# Substitutions in a minibinder against a Chloroflexota flavin reductase family protein

The target was a flavin reductase family protein from a Chloroflexota bacterium.

Target sequence: MAESTKELFRKVWGHFPTGVSVITFWEDDTHHAVHGITANSVCSVSLEPFLVLVCVDHKSRSFPILSKGKRFVMNFLAQHQSDASRFFAKSDSKENPPFEFGVSRLGQPTLKGACAAMDCEIVAKHLAGDHTIFVGKVEDIQDHGGEPLVFHRGKYVEVLPPKV

Starting binder sequence: QEVDLDEMIDIFADIMDLFRRVKKSPPGSREARRLLRRIERKMRELRKVFRREVRKAGGAASREVREQYRQAIRQIRSMRREVRRKYREAQ

Structure prediction before any mutation:
């Protein structure tokens, strides 16, 4: 009974195309290992103060790391970064990410090649069903531009530039 | 009164990670039993923190603490059922 409703829920959400983000953060204070979580369940929450949110699946092996942390970077993926999206969507993988990371002005890992990065302090957490909502206060913004990675009906799609 | 949910959510996150690890362990193994014992300890810790935060919050603020705890317990029970189902299927 609930399975057919879950299929309908996912199908309906498929009509709502989204960008794709990867949130990145250090495993611990040694800054040796980077964790990342792919999420398209993100929102611009507020302009005063600058707030965003991301909904994180409890099944992710990175969820306890994020929960105990203080910061994350929200990276908006570029069109060429579907491999990063797929890699960080794997909730249980222990593989080292085969990607290049920078470091934000505030010392957090950023995913190189992304269209933009926002360095956030976690200011609130709310359990909501099988996810936890993390509210982030944005303290630094990098805008690199470029064409975004888009997710629509379970597929990565291209967005054509607007015609002049 | 400030309501501090962070400690409860952090303990909840630990419990969920431990269940994930139990699910990956062979049924009845020493590792599975060790992880289940750690879950029991973390469950007791979660309850202690919940009771403390309800007392500190008082009045209307305690509603948020109780709701977050209720949701955490619901998710923990769901994960326990999932692990038990997986163990039955492995027989």
């Amino acid at each position: 009974m609930a399975e057919s409703t879950k299929e309908l829920f996912r199908k309906v959400w498929g009509h709502f195309p989204t960008g794709v983000s990867v949130i990145t953060f250090w495993e611990d204070d040694t800054h040796h290992a980077v964790h990342g979580i792919t999420a398209n369940s993100v929102c611009s929450v507020s302009l005063e103060p600058f707030l965003v949110l991301v909904c994180v699946d409890h099944k992710s092996r990175s969820f306890p790391i994020l929960s105990k942390g203080k910061r994350f970077v929200m990276n908006f993926l570029a069109q060429h970064q579907s491999d990063a999206s797929r890699f960080f969507a794997k909730s249980d993988s222990k593989e080292n990410p085969p990607f290049e990371f920078g470091v934000s002005r505030l010392g957090q890992p950023t995913l190189k090649g992304a269209c933009a990065a926002m360095d956030c302090e976690i200011v609130a957490k709310h359990l909501a069903g099988d996810h936890t909502i993390f509210v982030g206060k944005v303290e630094d913004i990098q805008d690199h531009g470029g064409e975004p990675l888009v997710f629509h009906r379970g597929k990565y799609v291209e967005v054509l530039p607007p015609k002049v | 009164q400030e309501v501090d949910l962070d400690e409860m959510i952090d303990i909840f996150a630990d419990i969920m990670d431990l269940f994930r690890r139990v699910k990956k362990s062979p049924p009845g193994s020493r590792e599975a039993r060790r992880l289940l014992r750690r879950i029991e300890r973390k469950m007791r810790e979660l309850r202690k923190v919940f009771r403390r935060e309800v007392r500190k919050a008082g009045g209307a603020a305690s509603r948020e603490v109780r709701e977050q705890y209720r949701q955490a317990i619901r998710q923990i029970r769901s994960m326990r059922r999932e692990v038990r189902r997986k163990y039955r299927e492995a027989q």

All structures and binding outcomes described here are computed predictions, and none was measured experimentally.

## The target strand from Lys125 to Ala128

The first trial changed binder Asp6 to Leu and Glu82 to Asp, and the predicted binding fell below that of the starting template. Leu6, in helix 1, kept the contact with target Lys125 and added Ala124. In helix 3, the shorter Asp82 lost the salt bridge to target Lys59, a possible cost that could not be separated from the other substitution.

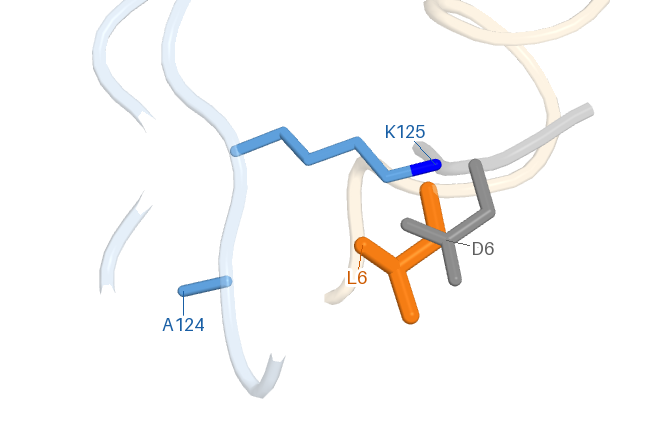
Asp6 to Leu beside target Ala124 and Lys125, with the old side chain gray, the new one orange and target residues blue. Throughout, dashed lines are the polar contacts of just the one model drawn; the text goes by what most predictions agree on, which may be fewer bonds.

With binder Glu2 to Pro and Gln71 to Ile, the modelled grip was about as tight as before, and the template was retained. Loop position 2 made no lasting contact in either form. Ile71 exchanged hydrogen bonds to the backbone of target Ala128 and Gly129 for packing against Leu127 and Gly129, perhaps an even trade.

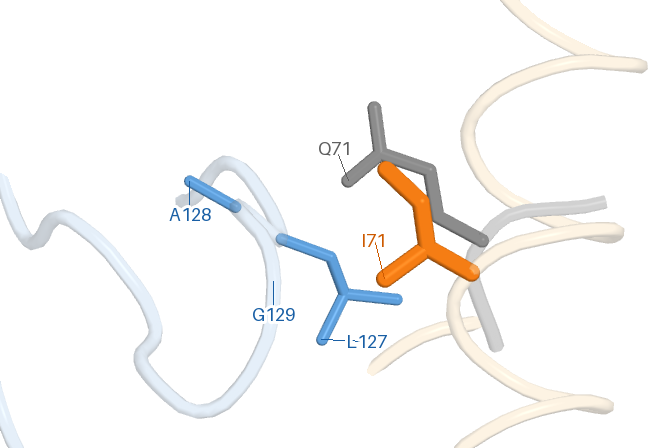
Gln71 to Ile beside target Leu127, Ala128 and Gly129.

The binder was next modified through Ile9 to Tyr and Arg20 to Trp, and its predicted affinity rose. Whereas Ile9 had only packed against target Lys125 and Leu127, Tyr9 hydrogen-bonded to the Lys125 backbone. Trp20 gave up a salt bridge to target Asp92 but lay against Arg61 without the arginine's like charge, plausibly relieving repulsion. Although binder Asp10 lost most of its contacts, this pair of helix 1 substitutions was carried forward as the new template.

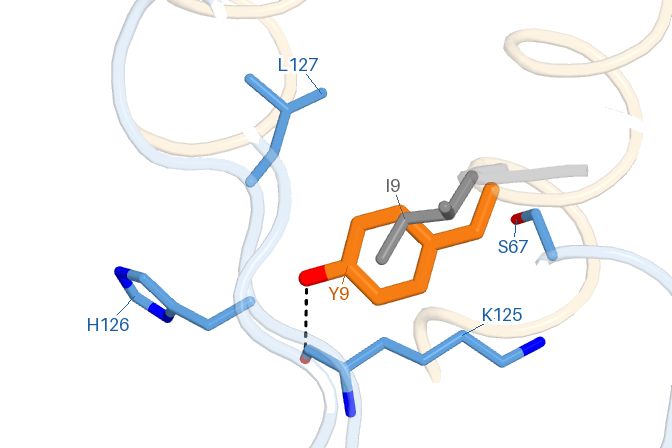
Ile9 to Tyr beside target Ser67, Lys125, His126 and Leu127.

Adding binder Gln68 to Asn and Ala72 to Leu was expected to make little difference, and neither was kept. The shorter Asn68 lost the hydrogen bond to the backbone of target Leu127 and only grazed that residue. Leu72 packed against it more fully than alanine had, which may have compensated.

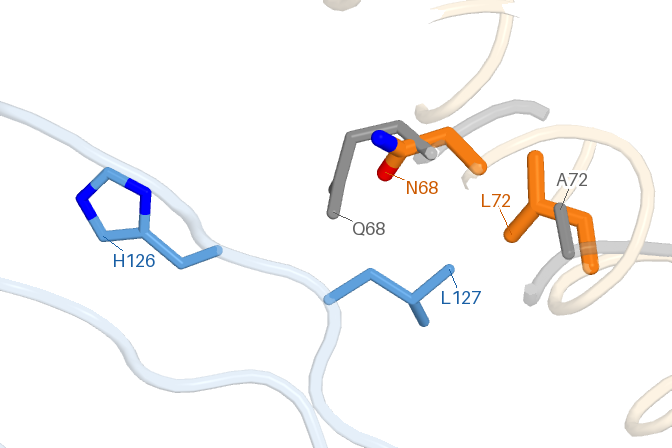
Gln68 to Asn and Ala72 to Leu beside target His126 and Leu127.

## Helices 1 and 3 around target Phe63 and Leu127

The variant with binder Tyr9 to His and Ala13 to Leu was predicted to destabilize binding severely and was set aside. No reliable arrangement of the complex emerged, so its contacts were unknown. Histidine may not have reproduced the tyrosine's bond to target Lys125, or leucine may have crowded target Pro64 and Lys68, where alanine had nestled.

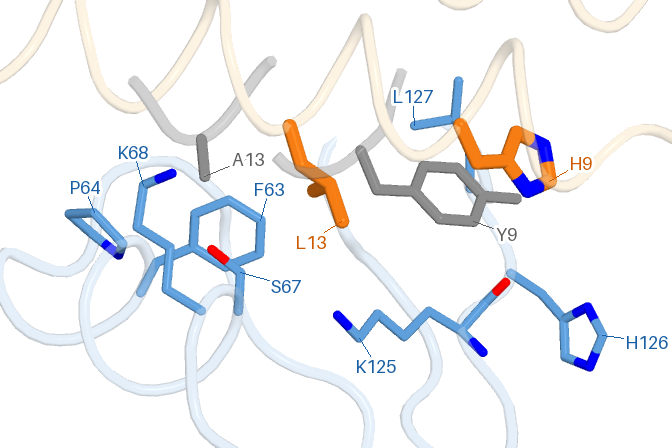
Tyr9 to His and Ala13 to Leu near target Pro64, Lys68 and Lys125.

Evaluation of binder Trp20 to Lys with Gln68 to Phe placed predicted binding far below the template's, again without a trustworthy structure. Lysine would have restored a positive charge beside target Arg61, while phenylalanine could not supply the glutamine's hydrogen bond to target Leu127. Either could have contributed.

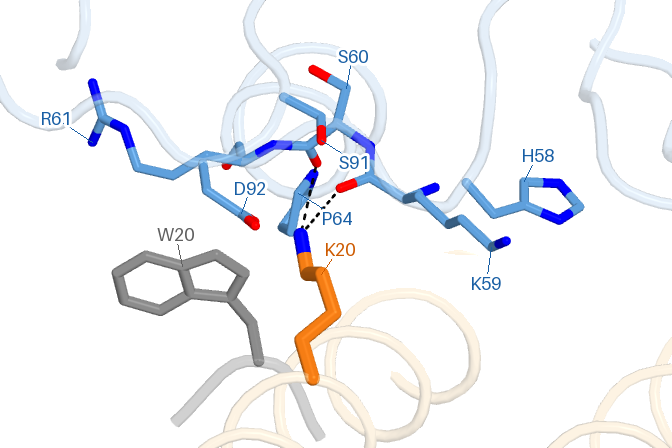
Trp20 to Lys near target Ser60, Arg61 and Asp92.

For binder Asp10 to Glu and Phe12 to Leu, the computed grip was much looser, and the binder's position was uncertain. Asp10 had only brushed target Ser67, Lys68 and Lys125, whereas Phe12 had rested against His58, Phe63 and Leu127. Losing an aromatic ring from this largely hydrophobic patch seemed the likelier cause.

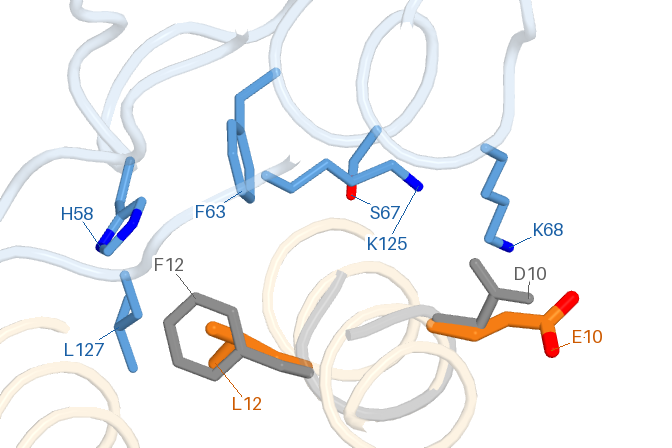
Phe12 to Leu and Asp10 to Glu near target His58, Phe63, Lys125 and Leu127.

When helix 3 received Ala72 to Trp and Gln75 to Tyr, predicted affinity fell sharply. Ala72 had lain at the edge of target Leu127, and Gln75 had bonded to the Gly129 backbone and touched Asp130. Two large rings a turn apart may have overfilled this space, though no dependable model was available to show it.

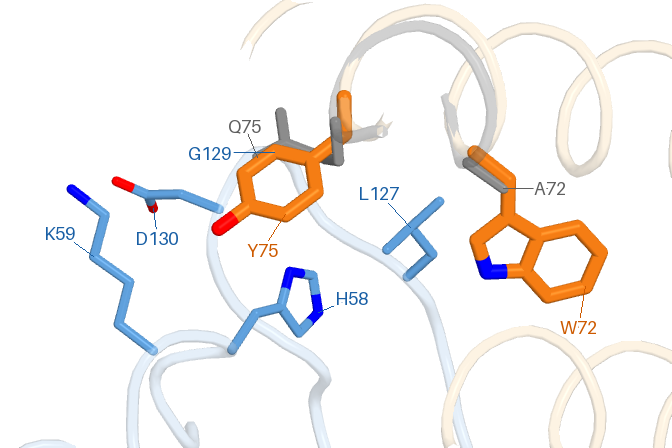
Gln75 to Tyr and Ala72 to Trp near target Leu127, Gly129 and Asp130.

Introducing binder Gln68 to Gly and Glu82 to Asp was expected to weaken binding. Gly68 lost both the hydrogen bond and the packing with target Leu127, and glycine also tends to destabilize helices. This time Asp82 did form a salt bridge with target Lys59, which the template's Glu82 had scarcely reached, so suspicion fell mainly on the glycine.

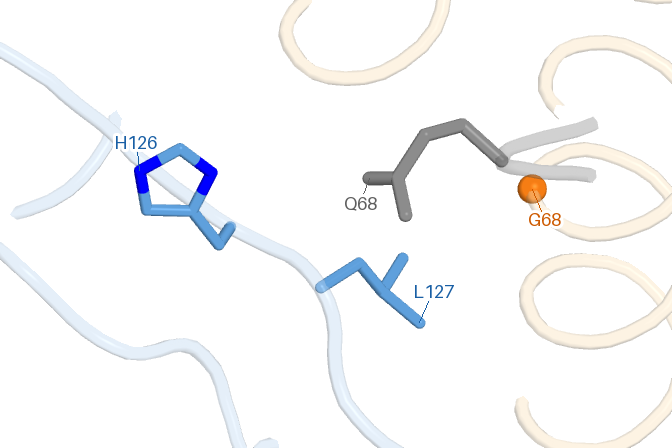
Gln68 to Gly beside target His126 and Leu127.

Binder Phe12 to Met with Gln75 to Asn was judged strongly destabilizing in the prediction. Met12 still met target His58 and Leu127 but no longer Phe63, and binder Ala13 came away from target Pro64 and Lys68. Asn75 kept the bond to target Gly129 and added one to His58, while losing the packing on Asp130. The result again suggested, without proving, that position 12 needed its ring.

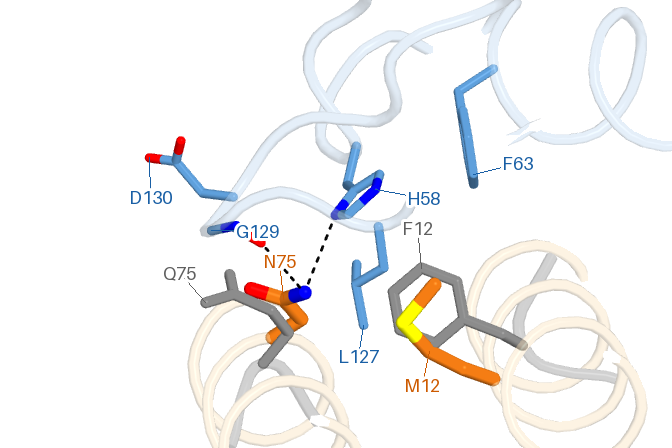
Gln75 to Asn and Phe12 to Met beside target His58, Phe63, Leu127 and Gly129.

The combination of binder Ala13 to Glu and Gln68 to Asn ranked far below the template in predicted binding. Glu13 gained a hydrogen bond to target Ser67 and a salt bridge to Lys125, but abandoned the alanine's packing against Pro64 and Lys68. Asn68 again made little contact with target Leu127. Its earlier tolerance pointed toward Glu13 as the cause, although Leu72 had accompanied it then.

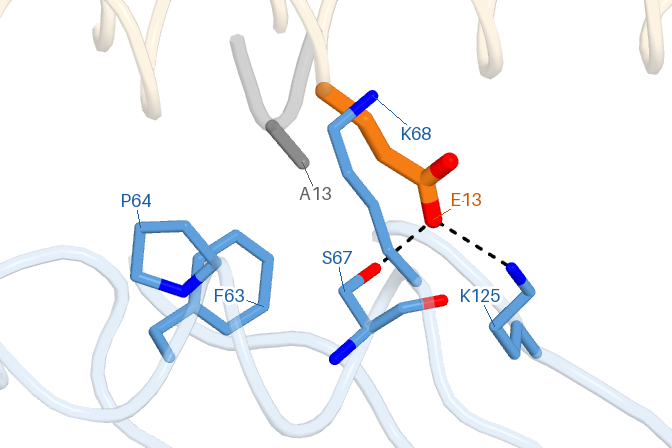
Ala13 to Glu beside target Pro64, Ser67, Lys68 and Lys125.

## The target loops around Lys59, Asp92 and Asp130

With binder Lys24 to Glu and Gln75 to Phe, the modelled grip was tighter, and this variant became the template. Glu24 replaced a salt bridge to target Asp92 with bridges to Arg61 and Lys94, matching the positive charges nearby. Phe75 surrendered the bond to target Gly129 but spread its ring across His58, Lys59 and Asp130. Binder Trp20 also gained a hydrogen bond to the target Lys59 backbone and packing with Ser60 and Ser91. The share due to each substitution remained unknown.

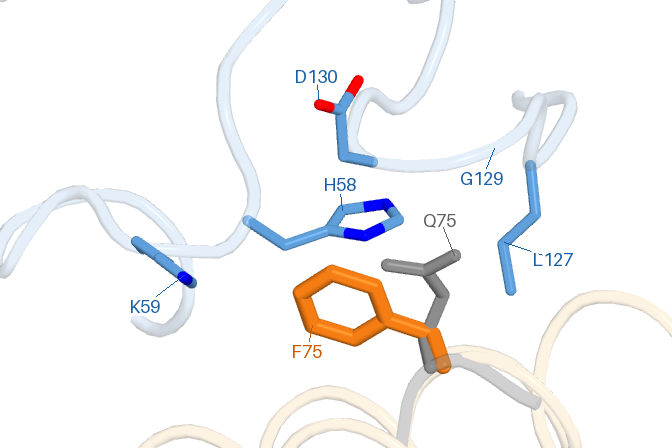
Gln75 to Phe beside target His58, Lys59 and Asp130.

Through Trp20 to Arg and Gln71 to Asn, the binder's predicted affinity fell. Arg20 lost the tryptophan's bond to target Lys59 and its packing with Ser60, Ser91 and Asp92, remaining against the similarly charged Arg61. Asn71 merely moved a backbone hydrogen bond from target Gly129 to Leu127, making position 20 the more probable source of the decline.

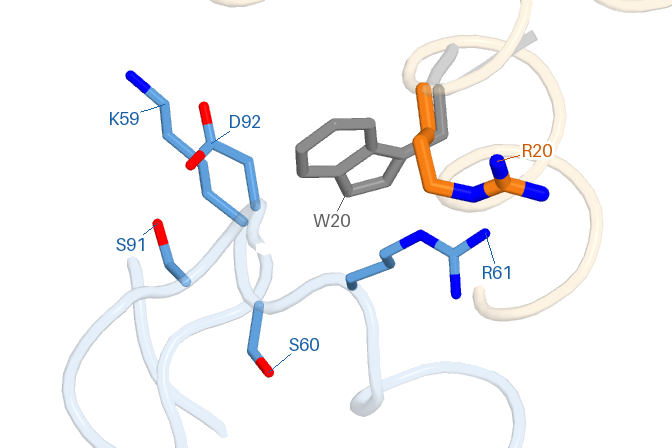
Trp20 to Arg beside target Lys59, Ser60, Arg61, Ser91 and Asp92.

## The target helix at Pro64 and Lys68 and its surroundings

Adding binder Tyr9 to Trp and Ala13 to Ser was expected to make binding much weaker. Trp9 extended its packing to target His126 and Thr132 but lost the hydrogen bond to the Lys125 backbone. Ser13 kept the contacts with target Pro64 and Lys68 and bonded to Ser67. These changes did not readily explain so large a loss.

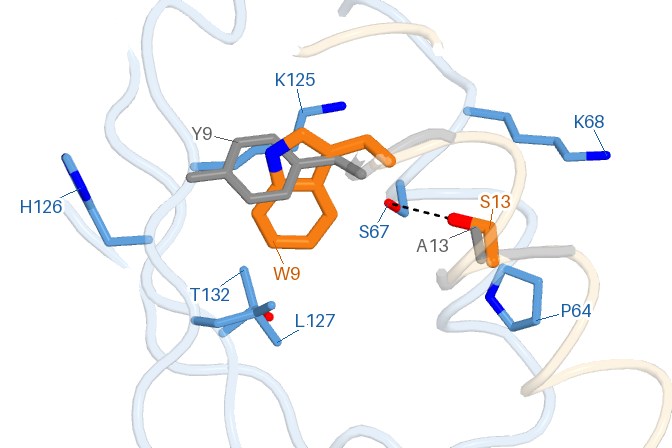
Tyr9 to Trp and Ala13 to Ser beside target Pro64, Ser67, Lys125 and Thr132.

Binder Asp17 to Glu with Glu89 to Arg was computed to be roughly neutral and was not adopted. Glu17 lay against target Pro64 as aspartate had, with the same charge. Position 89, late in helix 3, had no steady contact before or after its charge reversal.

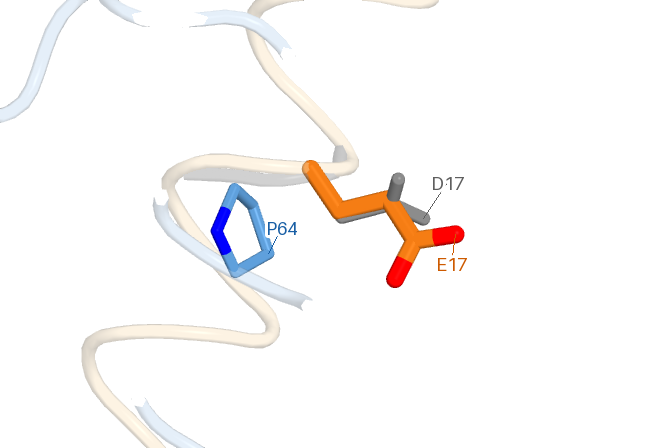
Asp17 to Glu beside target Pro64.

The prediction for binder Ala13 to Gln and Phe75 to His placed binding well below the template's and left the binder's placement unresolved. Glutamine may have been a poor fit against target Pro64 and Lys68, and the smaller, more polar histidine may have covered target His58, Lys59 and Asp130 less effectively than phenylalanine.

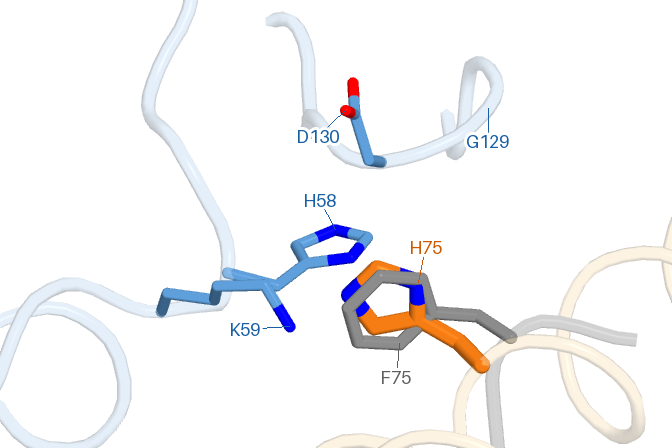
Phe75 to His near target His58, Lys59, Gly129 and Asp130.

With binder Asp14 to Asn and Ala72 to Arg, the predicted grip was far looser, and no credible complex was obtained. Asparagine removed the charge behind the salt bridge to target Lys68, while arginine put a long, charged chain beside the hydrophobic target Leu127. Neither effect could be isolated.

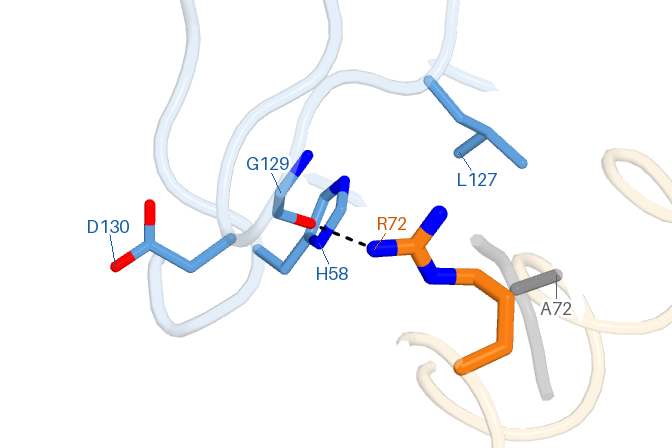
Ala72 to Arg near target His58, Leu127, Gly129 and Asp130.

## The interface as a whole

The best design carried Ile9 to Tyr, Arg20 to Trp, Lys24 to Glu and Gln75 to Phe. Its predicted binding was far better than that of the starting design, and its interface was modelled with confidence.

Final binder sequence: QEVDLDEMYDIFADIMDLFWRVKESPPGSREARRLLRRIERKMRELRKVFRREVRKAGGAASREVREQYRQAIRFIRSMRREVRRKYREAQ

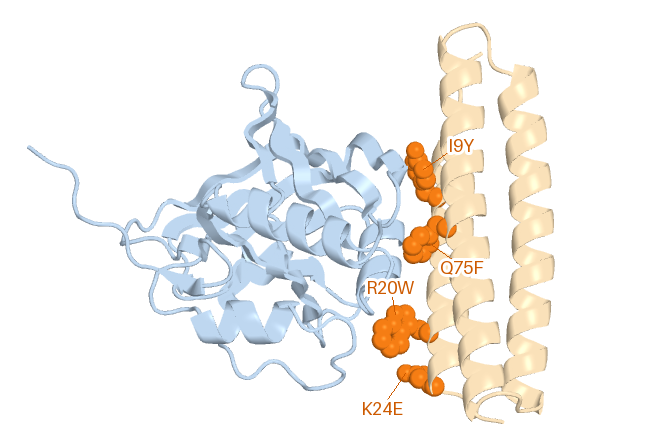
The final complex, with the target pale blue, the binder pale orange and side chains that differ from the start as orange spheres.

Because substitutions were always paired, preferences at single positions remained inferences. On binder helix 1, the predictions favored Tyr9 bonded to the target Lys125 backbone, Phe12 against target His58, Phe63 and Leu127, and Ala13 against target Pro64 and Lys68. Further along, they favored the uncharged ring of Trp20 between the target's Arg61 and Asp92 loops. On helix 3, they favored Phe75 across target His58, Lys59 and Asp130, with Gln68 and Gln71 bonding to the backbone at target Leu127 and Gly129, though these glutamines were sometimes replaceable. Acidic binder side chains at 14, 24 and 82 complemented the basic target residues Lys68, Arg61, Lys94 and Lys59.

The predictions argued against replacing binder Tyr9, Phe12 or Ala13, placing a positive charge at 20, using glycine or phenylalanine at 68, or putting tryptophan or arginine at 72. At position 75, variants with tyrosine, asparagine or histidine all fared poorly, so phenylalanine was the favored choice.